Scientist: One glutamate on this target, the Hpt domain-containing protein from Pseudomonas aeruginosa, sits among hydrophobic helix residues and hydrogen-bonds to the backbone of our antibody Fv.

The target sequence is: LNQKRLQRMGAEKIHEWLILFKQHALPLLDEIDIARASQDNEKIKRAAHQLKSSCSSLGMRSASQQCAQLEQQPLSAPLPHEEITRSVAALEAWLIRKT

The starting Fv is: VH: QVQLVQSGAEVKKPGASVKVSCKASGYTLGNYFLSWVRQAPGQGLEWMGVIFHDGDTDYAQKLQGRVTMTTDTSTSTAYMELRSLRSDDTAVYYCARINWLALDVWGQGTTVTVSS VL: DIQMTQSPSSLSASVGDRVTITCRASEDIIKNVSWYQQKPGKAPKLLIYAASFLQTGVPSRFSGSGSGTDFTLTISSLQPEDFATYYCQQMLGGITFGQGTKLEIK

The two are predicted to dock like this:
């Protein structure tokens, strides 16, 4: 396999995962905001658990760790929104640079 | 809400430099990448370069060596400097935010006219 | 670098028409295409990202499709405010735009 073909295979997976992540993660982040404001411990835990799984599957370790903290301390842990935004940007950079 | 506001129009002579500013509001500048795009009169859009959150840059080959893009996170402002101006650098210059592999927010544009 | 070629370069149509604009990439770009609308004197506006996803606030008469090298933007029932220039763009290995398609009143 030549190097361009290998890069294309990795780019295809990352692109697909970003699309799926946007579709699943953004509603969960909104749900966390609403649930945090209403102090709904169980809704925060469920949404954080699902976000953690999505972040792990994309290799977003820091975001996944923040989701794990939020799952454990739903009313007090820092929200993962900015870390997720930064992690998404890092994956986008990988696609944009491509050398 | 989310906005990019650019500096005003510029008139320059060939050989001079221009530095356009792009002030971000409604979001944290360092969490997204910023791209610069220009458009000569009556022409299409031309990508100039991107600045990443760590300050690293990737410039269009045509402009390599003449362009510098920077950010100042303390003022939430990005800058694009184009040197050794030529008449064919006359264009409207845009900054635009990269979000989800698209340019989702654009500045209003800055007209740069290069004439003798 | 990846070239993006739009067809047609210009198009005349009437209000109510179905309009299709195509964009071809010089190499496989998966679904890494966005579409922009630009009116004279204004900045471009994002319509479609990731080939087929509608940006928030964009009317549902706009749609996008395609993968690999061939992509389309469709306006299902043309409105007066849709007369503009349309650009496709890729973000896989640099950033490049198509040359634009000017949509005019017939």
């Amino acid at each position: 396999l030549n190097q361009k073909r290998l890069q294309r295979m990795g780019a295809e997976k990352i692109h697909e995962w970003l699309i799926l992540f946007k579709q699943h993660a953004l509603p969960l982040l909104d749900e966390i905001d609403i649930a945090r404001a209403s102090q709904d411990n169980e809704k925060i835990k469920r949404a954080a658990h699902q976000l953690k799984s999505s972040c792990s599957s994309l290799g977003m370790r820091s975001a996944s760790q923040q989701c794990a903290q939020l799952e454990q301390q739903p009313l007090s842990a820092p929200l993962p929104h900015e870390e997720i935004t930064r992690s998404v940007a890092a994956l986008e950079a990988w696609l944009i640079r491509k050398t | 809400q989310v906005q990019l506001v650019q500096s005003g129009a510029e008139v320059k002579k060939p050989g001079a430099s221009v530095k356009v500013s792009c002030k971000a509001s409604g979001y944290t500048l360092g969490n997204y990448f910023l791209s610069w795009v220009r458009q000569a009169p009556g022409q299409g859009l031309e990508w100039m370069g991107v600045i990443f959150h760590d300050g690293d840059t990737d410039y269009a080959q045509k402009l390599q060596g003449r362009v510098t893009m920077t950010t100042d996170t303390s003022t939430s402002t990005a800058y694009m400097e184009l040197r050794s101006l030529r008449s064919d650098d006359t264009a409207v210059y845009y900054c635009a935010r990269i979000n989800w592999l698209a340019l989702d927010v654009w500045g209003q544009g800055t007209t740069v006219t290069v004439s003798s | 670098d990846i070239q993006m070629t739009q067809s047609p370069s210009s198009l005349s149509a009437s209000v109510g028409d179905r309009v299709t604009i195509t964009c071809r990439a010089s190499e496989d770009i998966i679904k890494n295409v966005s579409w922009y609308q630009q009116k004279p004197g204004k900045a471009p506006k994002l319509l479609i990202y990731a080939a087929s996803f509608l940006q928030t606030g964009v009317p549902s008469r706009f749609s996008g499709s395609g993968s690999g090298t061939d992509f389309t933007l469709t306006i299902s029932s043309l409105q007066p405010e849709d007369f503009a220039t349309y650009y496709c763009q890729q973000m896989l290995g640099g950033i490049t735009f198509g040359q634009g398609t000017k949509l005019e009143i017939k």

What surrounds that glutamate?

Colleague: It is Glu92, held by H:Trp100 and H:Leu101 of CDR-H3. Leu18, Phe21, Val88, Leu95 and Ile96 offer nonpolar surface, with charged residues around the edges. H: and L: mark the heavy and light chains, each numbered sequentially, and unprefixed residues are the target's. Every structure and binding effect here is computed, with nothing measured.

Scientist: Taking the start as the baseline, how would H:L101W with L:F53S change engagement?

Colleague: It is predicted to weaken greatly. H:Leu101 lies against Glu92 and Leu95, while L:Phe53 in CDR-L2 covers Ile19 and Gln23. The new design has no reliable pose, so I can only infer that tryptophan crowds the centre, serine leaves nonpolar surface bare, or both.

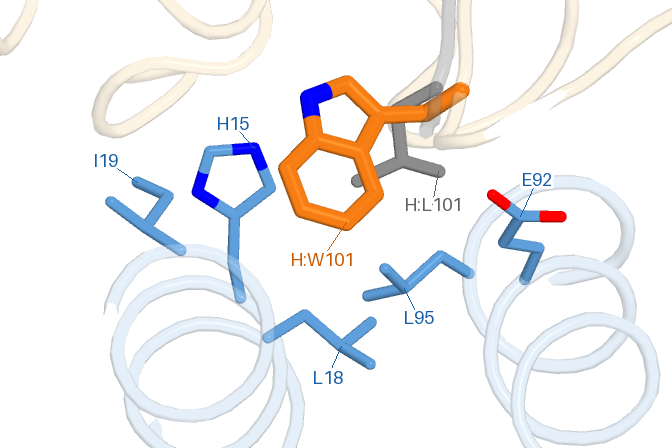
H:L101W near His15, Leu18, Glu92 and Leu95, with the old side chain gray, the new one orange and target residues blue. In every panel, a dashed line is a polar contact in that particular model; the text follows the consensus of the predictions, so the two can differ.

Scientist: Following H:H53F and H:D58E, how does the design compare with the baseline?

Colleague: It binds better in the prediction. In CDR-H2, H:His53 has no lasting contact, whereas phenylalanine rests against Arg86 and Ala89. H:Glu58 only grazes Arg97 and Lys98, and H:Phe33 leaves Glu92. The added nonpolar contact is a plausible cause, though neither edit is isolated. Both enter the baseline.

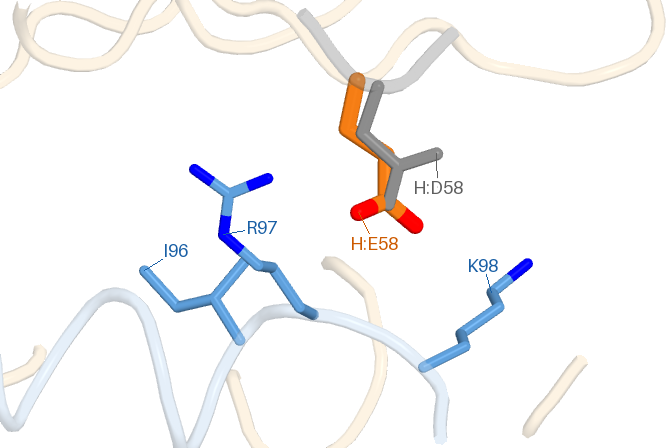
H:D58E beside Ile96, Arg97 and Lys98.

Scientist: Are H:W100R and L:G93L tolerated without loss of affinity?

Colleague: No, predicted affinity falls steeply. H:Trp100 nestles among Leu18, Phe21, Lys22, Leu26 and Val88, a mostly greasy patch ill suited to arginine. L:Gly93 in CDR-L3 makes a backbone hydrogen bond with Leu95, which a side chain might disturb. The complex is too uncertain to show what replaces these contacts.

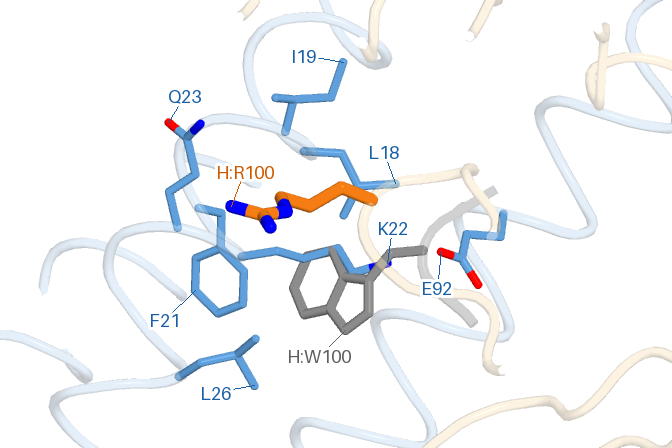
H:W100R with Leu18, Phe21, Lys22, Leu26 and Glu92.

Scientist: What's the binding outcome of H:D56N, L:F53L and L:L92V?

Colleague: A predicted reduction. Neutral asparagine gives up the salt bridge from H:Asp56 in CDR-H2 to Arg97. L:Leu53 keeps Gln23 but loses Ile19, and the shorter L:Val92 in CDR-L3 merely brushes His15 and Leu95, where leucine sits firmly against Leu95. Any of these losses could contribute.

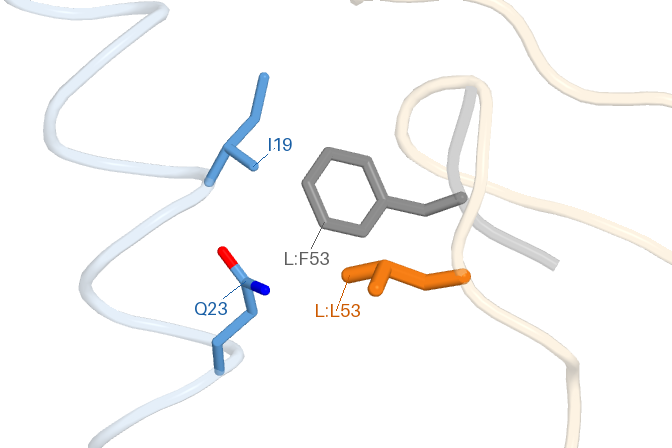
L:F53L next to Ile19 and Gln23.

Scientist: After H:N31H and H:F52H, does binding go down?

Colleague: Yes, the modelled drop is large. H:Asn31 in CDR-H1 leans on Arg86, and H:Phe52 in CDR-H2 spans Ala93, Ile96 and Arg97. A smaller, more polar ring may cover that surface poorly, but without a dependable pose this remains a guess.

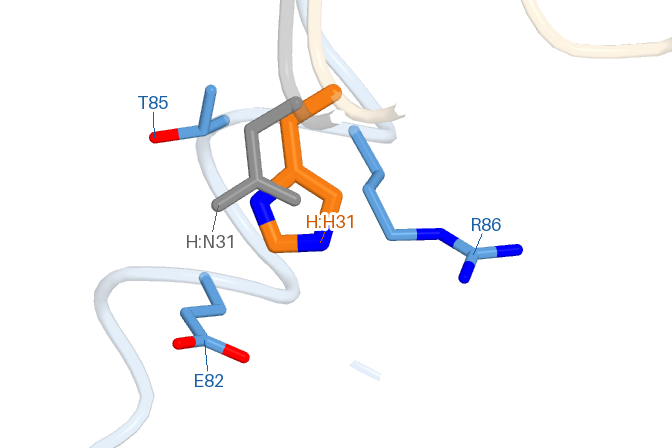
H:N31H alongside Glu82, Thr85 and Arg86.

Scientist: How would H:G30D, L:Y49E and L:G94Q affect engagement?

Colleague: They are expected to weaken it severely, leaving no settled binding mode. H:Gly30 in CDR-H1 and L:Gly94 in CDR-L3 form backbone hydrogen bonds with Arg86 and Ile96 respectively, and glycine permits conformations that other residues resist. Framework L:Tyr49 lies along Lys22. Glutamate might seem a natural partner for that lysine, but its effect cannot be separated here.

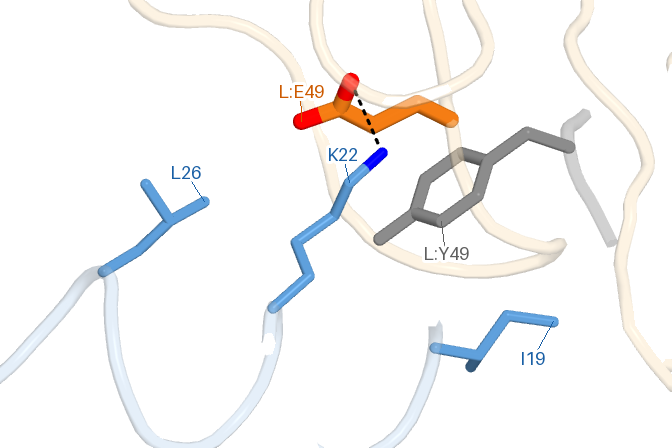
L:Y49E near Ile19, Lys22 and Leu26.

Scientist: With H:L101H and L:F53N, how does binding compare?

Colleague: It is predicted to be much worse. The baseline's H:Leu101 touches His15, Glu92 and Leu95, and L:Phe53 shields Ile19. Both replacements bring polar groups to partly hydrophobic surfaces, which may be why no convincing arrangement emerges.

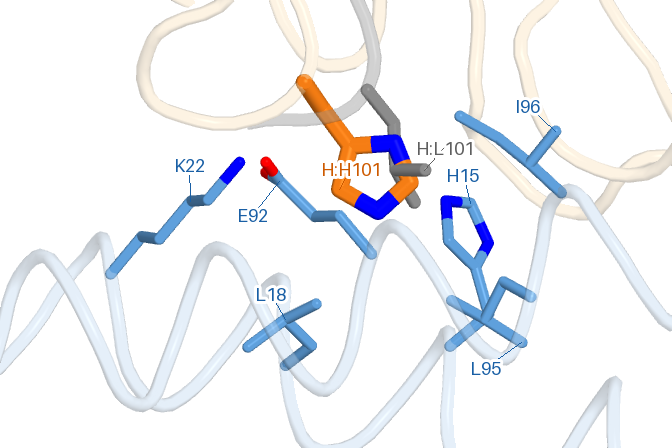
H:L101H amid His15, Leu18, Glu92 and Leu95.

Scientist: Is L:D28Y tolerated on its own?

Colleague: Yes, with predicted affinity about unchanged. In the baseline, L:Asp28 in CDR-L1 has no persistent partner. Tyrosine lies against Glu12 and hydrogen-bonds to it, yet brings no clear gain, which the contacts don't explain. The edit is not carried forward.

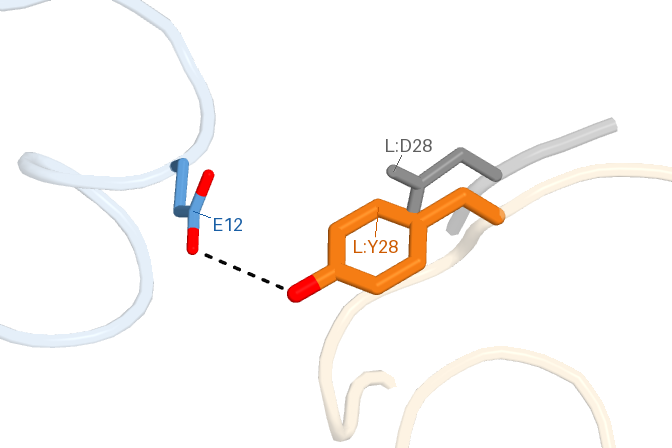
L:D28Y beside Glu12.

Scientist: What comes of H:G30S, H:D56E and H:L101T?

Colleague: A large reduction in computed binding. H:Ser30 preserves the backbone bond to Arg86. H:Glu56 keeps the charge but loses the Arg97 salt bridge, so, taken with the asparagine variant, both length and charge seem to matter. H:Thr101 holds Glu92 but lets go of His15 and Leu95, and neighbouring H:Trp100 loses Leu18.

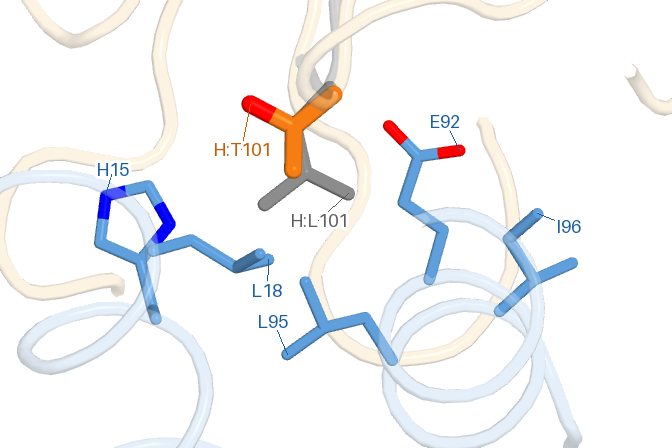
H:L101T with His15, Leu18, Glu92 and Leu95.

Scientist: Does binding fall after H:L101F and L:I30Y?

Colleague: Yes, sharply, in the prediction. H:Phe101 retains leucine's contacts and adds Leu18. In CDR-L1, L:Ile30 touches Ala11 and Glu12, whereas tyrosine keeps Glu12 and hydrogen-bonds to Glu16. Elsewhere, L:Leu92 loses Leu95, and the salt bridge from L:Asp1 to Lys98 disappears. The larger rings may gain local contacts by displacing the rest of the light chain.

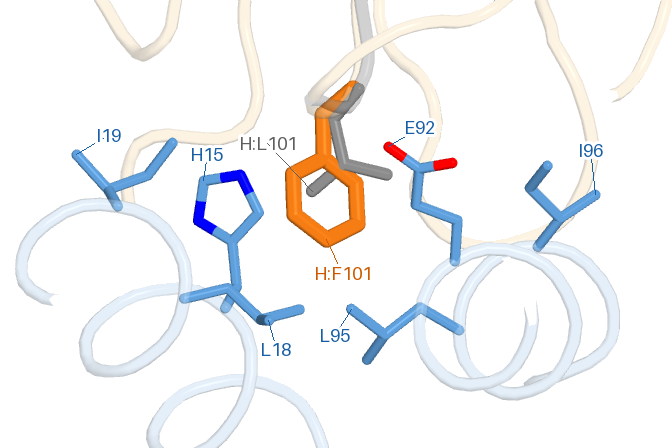
H:L101F among His15, Leu18, Ile19, Glu92 and Leu95.

Scientist: What would H:N31K and H:E58Y do to engagement?

Colleague: They weaken it, as modelled. H:Lys31 trades the Arg86 contact for a salt bridge with Glu82. H:Tyr58 meets Ile96 and hydrogen-bonds to Thr99, replacing glutamate's faint contacts with Arg97 and Lys98. H:Phe33 regains Glu92, but L:Asp1 loses Lys98. Removing an acid near those basic residues may cost more than the new bonds repay.

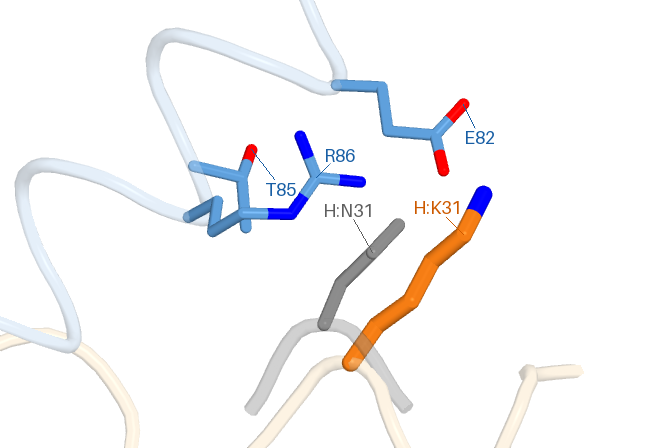
H:N31K facing Glu82, Thr85 and Arg86.

Scientist: How do H:L101V and L:I30R measure up against the baseline?

Colleague: Predicted binding is far poorer, and the Fv cannot be placed with confidence. Valine is hydrophobic but may be too short to span His15 and Leu95 as leucine does. Arginine could in principle pair with Glu12, but it replaces isoleucine's compact fit against that residue and Ala11.

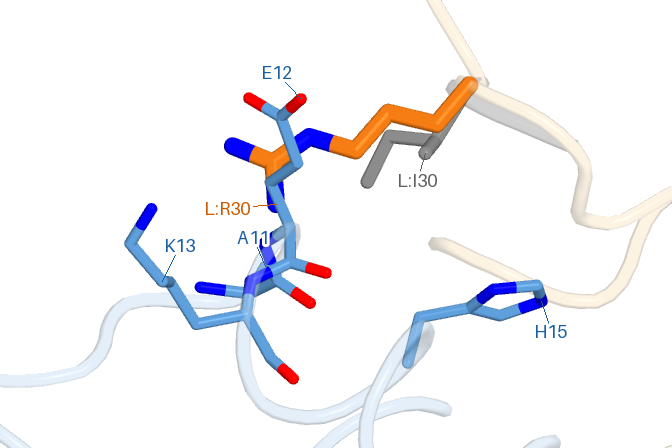
L:I30R laid onto the earlier design's pose, near Ala11, Glu12, Lys13 and His15.

Scientist: Are H:N99R, L:I30R and L:G94R tolerated?

Colleague: No, expected affinity drops heavily, and the docking is unresolved. H:Asn99 in CDR-H3 only skims Glu92, L:Ile30 sits by Ala11 and Glu12, and L:Gly94 bonds to the Ile96 backbone. Acidic neighbours might invite arginine, but such long side chains may not fit.

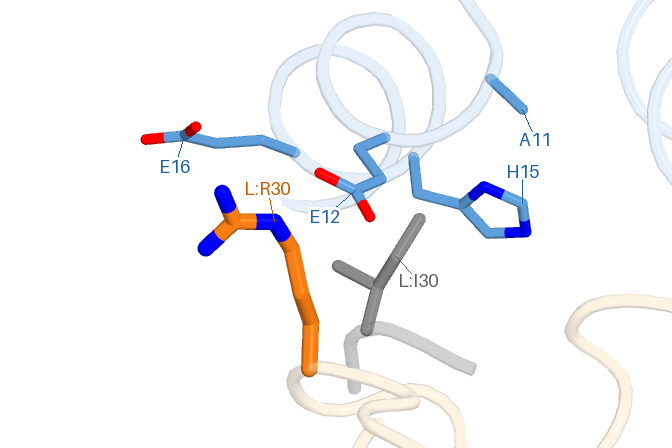
L:I30R by Ala11, Glu12, His15 and Glu16.

Scientist: What's the outcome of H:Y32H, L:D28Y and L:Y49Q?

Colleague: A predicted improvement. H:His32 in CDR-H1 keeps tyrosine's contact with Thr85, and adjacent H:Asn31 gains a hydrogen bond to Glu82. L:Tyr28 again engages Glu12. L:Gln49 hydrogen-bonds to Lys22, where tyrosine simply rests against it. Since L:D28Y alone changes little, the gain probably needs one or both of the others. All three join the baseline.

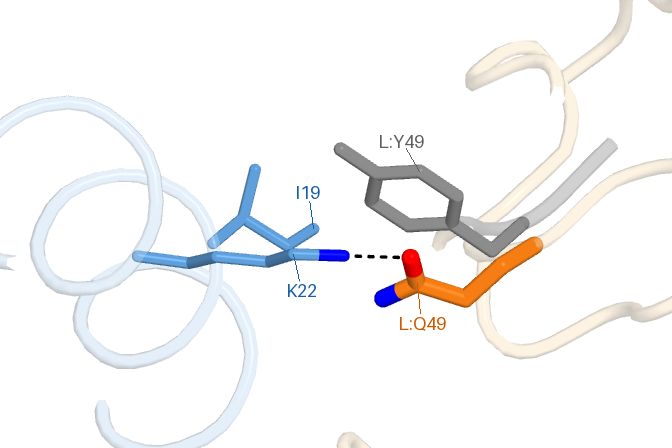
L:Y49Q beside Ile19 and Lys22.

Scientist: After H:F33S, does binding go down?

Colleague: No, computed binding goes up. H:Phe33 in CDR-H1 touches Ala89 and Ala93, and serine makes no stable contact. However, H:Phe53 now extends over Ala90 and Ala93, and H:Leu101 reaches Leu18. Removing the ring apparently lets other residues settle closer. This single edit earns the credit and is kept.

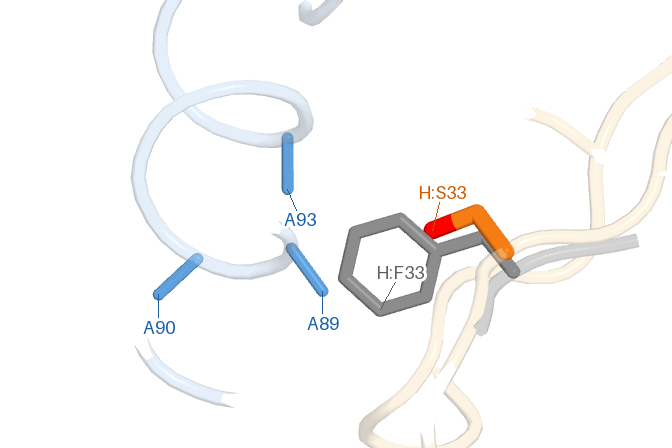
H:F33S near Ala89, Ala90 and Ala93.

Scientist: How would H:F52W, H:I98L and L:L92R change engagement?

Colleague: They are predicted to weaken it. H:Trp52 touches the same residues as phenylalanine. In CDR-H3, H:Leu98 contacts Glu92 instead of isoleucine's Ile96, though H:Leu101 picks up Ile96. L:Arg92 exchanges firm contact with Leu95 for glancing ones. H:Asn31 also loses Glu82, and H:Asp56 its Arg97 salt bridge, suggesting a wider shift in fit.

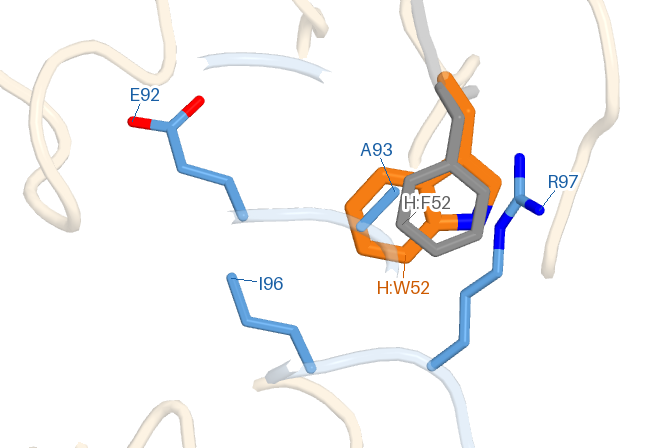
H:F52W with Glu92, Ala93, Ile96 and Arg97.

Scientist: Which design is best overall?

Colleague: The one carrying H:Y32H, H:F33S, H:H53F, H:D58E, L:D28Y and L:Y49Q. It is predicted to bind far better than the start, with a confidently modelled interface.

Its sequence is: VH: QVQLVQSGAEVKKPGASVKVSCKASGYTLGNHSLSWVRQAPGQGLEWMGVIFFDGDTEYAQKLQGRVTMTTDTSTSTAYMELRSLRSDDTAVYYCARINWLALDVWGQGTTVTVSS VL: DIQMTQSPSSLSASVGDRVTITCRASEYIIKNVSWYQQKPGKAPKLLIQAASFLQTGVPSRFSGSGSGTDFTLTISSLQPEDFATYYCQQMLGGITFGQGTKLEIK

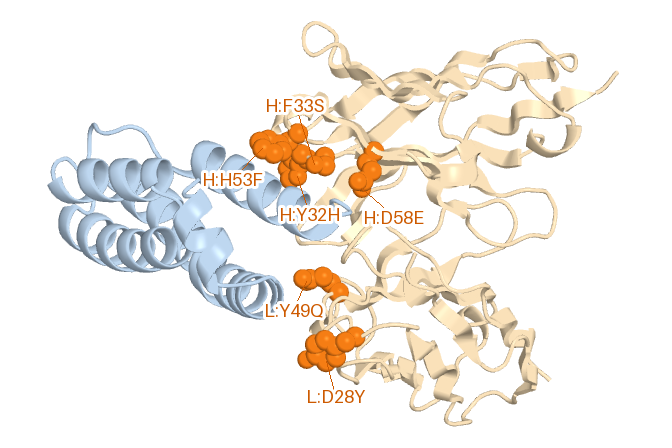
The final complex, with the target pale blue, the binder pale orange and side chains that differ from the start as orange spheres.

Scientist: So what does this target want from a binder?

Colleague: The predictions favor a closely fitted hydrophobic centre. H:Trp100 fills the patch around Leu18 and Phe21, H:Leu101 meets Leu95, and both backbones hold Glu92. Every design replacing H:Leu101 fares far worse, although each also carries other edits.

Around that centre, they favor phenylalanines at H:52 and H:53 over the stretch from Arg86 to Arg97, with a small residue at H:33 leaving room. Nonpolar L:Ile30, L:Phe53, L:Leu92 and H:Ile98 cover Glu12, Ile19, Leu95 and Ile96 respectively, while L:Gly93 and L:Gly94 pair with the target's backbone.

At the rim, they favor acids toward Arg97 and Lys98, particularly H:Asp56, and neutral amides at H:31 and L:49 toward Glu82, Arg86 and Lys22. They argue against putting charge on the hydrophobic patches, resizing H:Leu101, replacing those light-chain glycines, or adding bulk that wins a local contact while loosening others.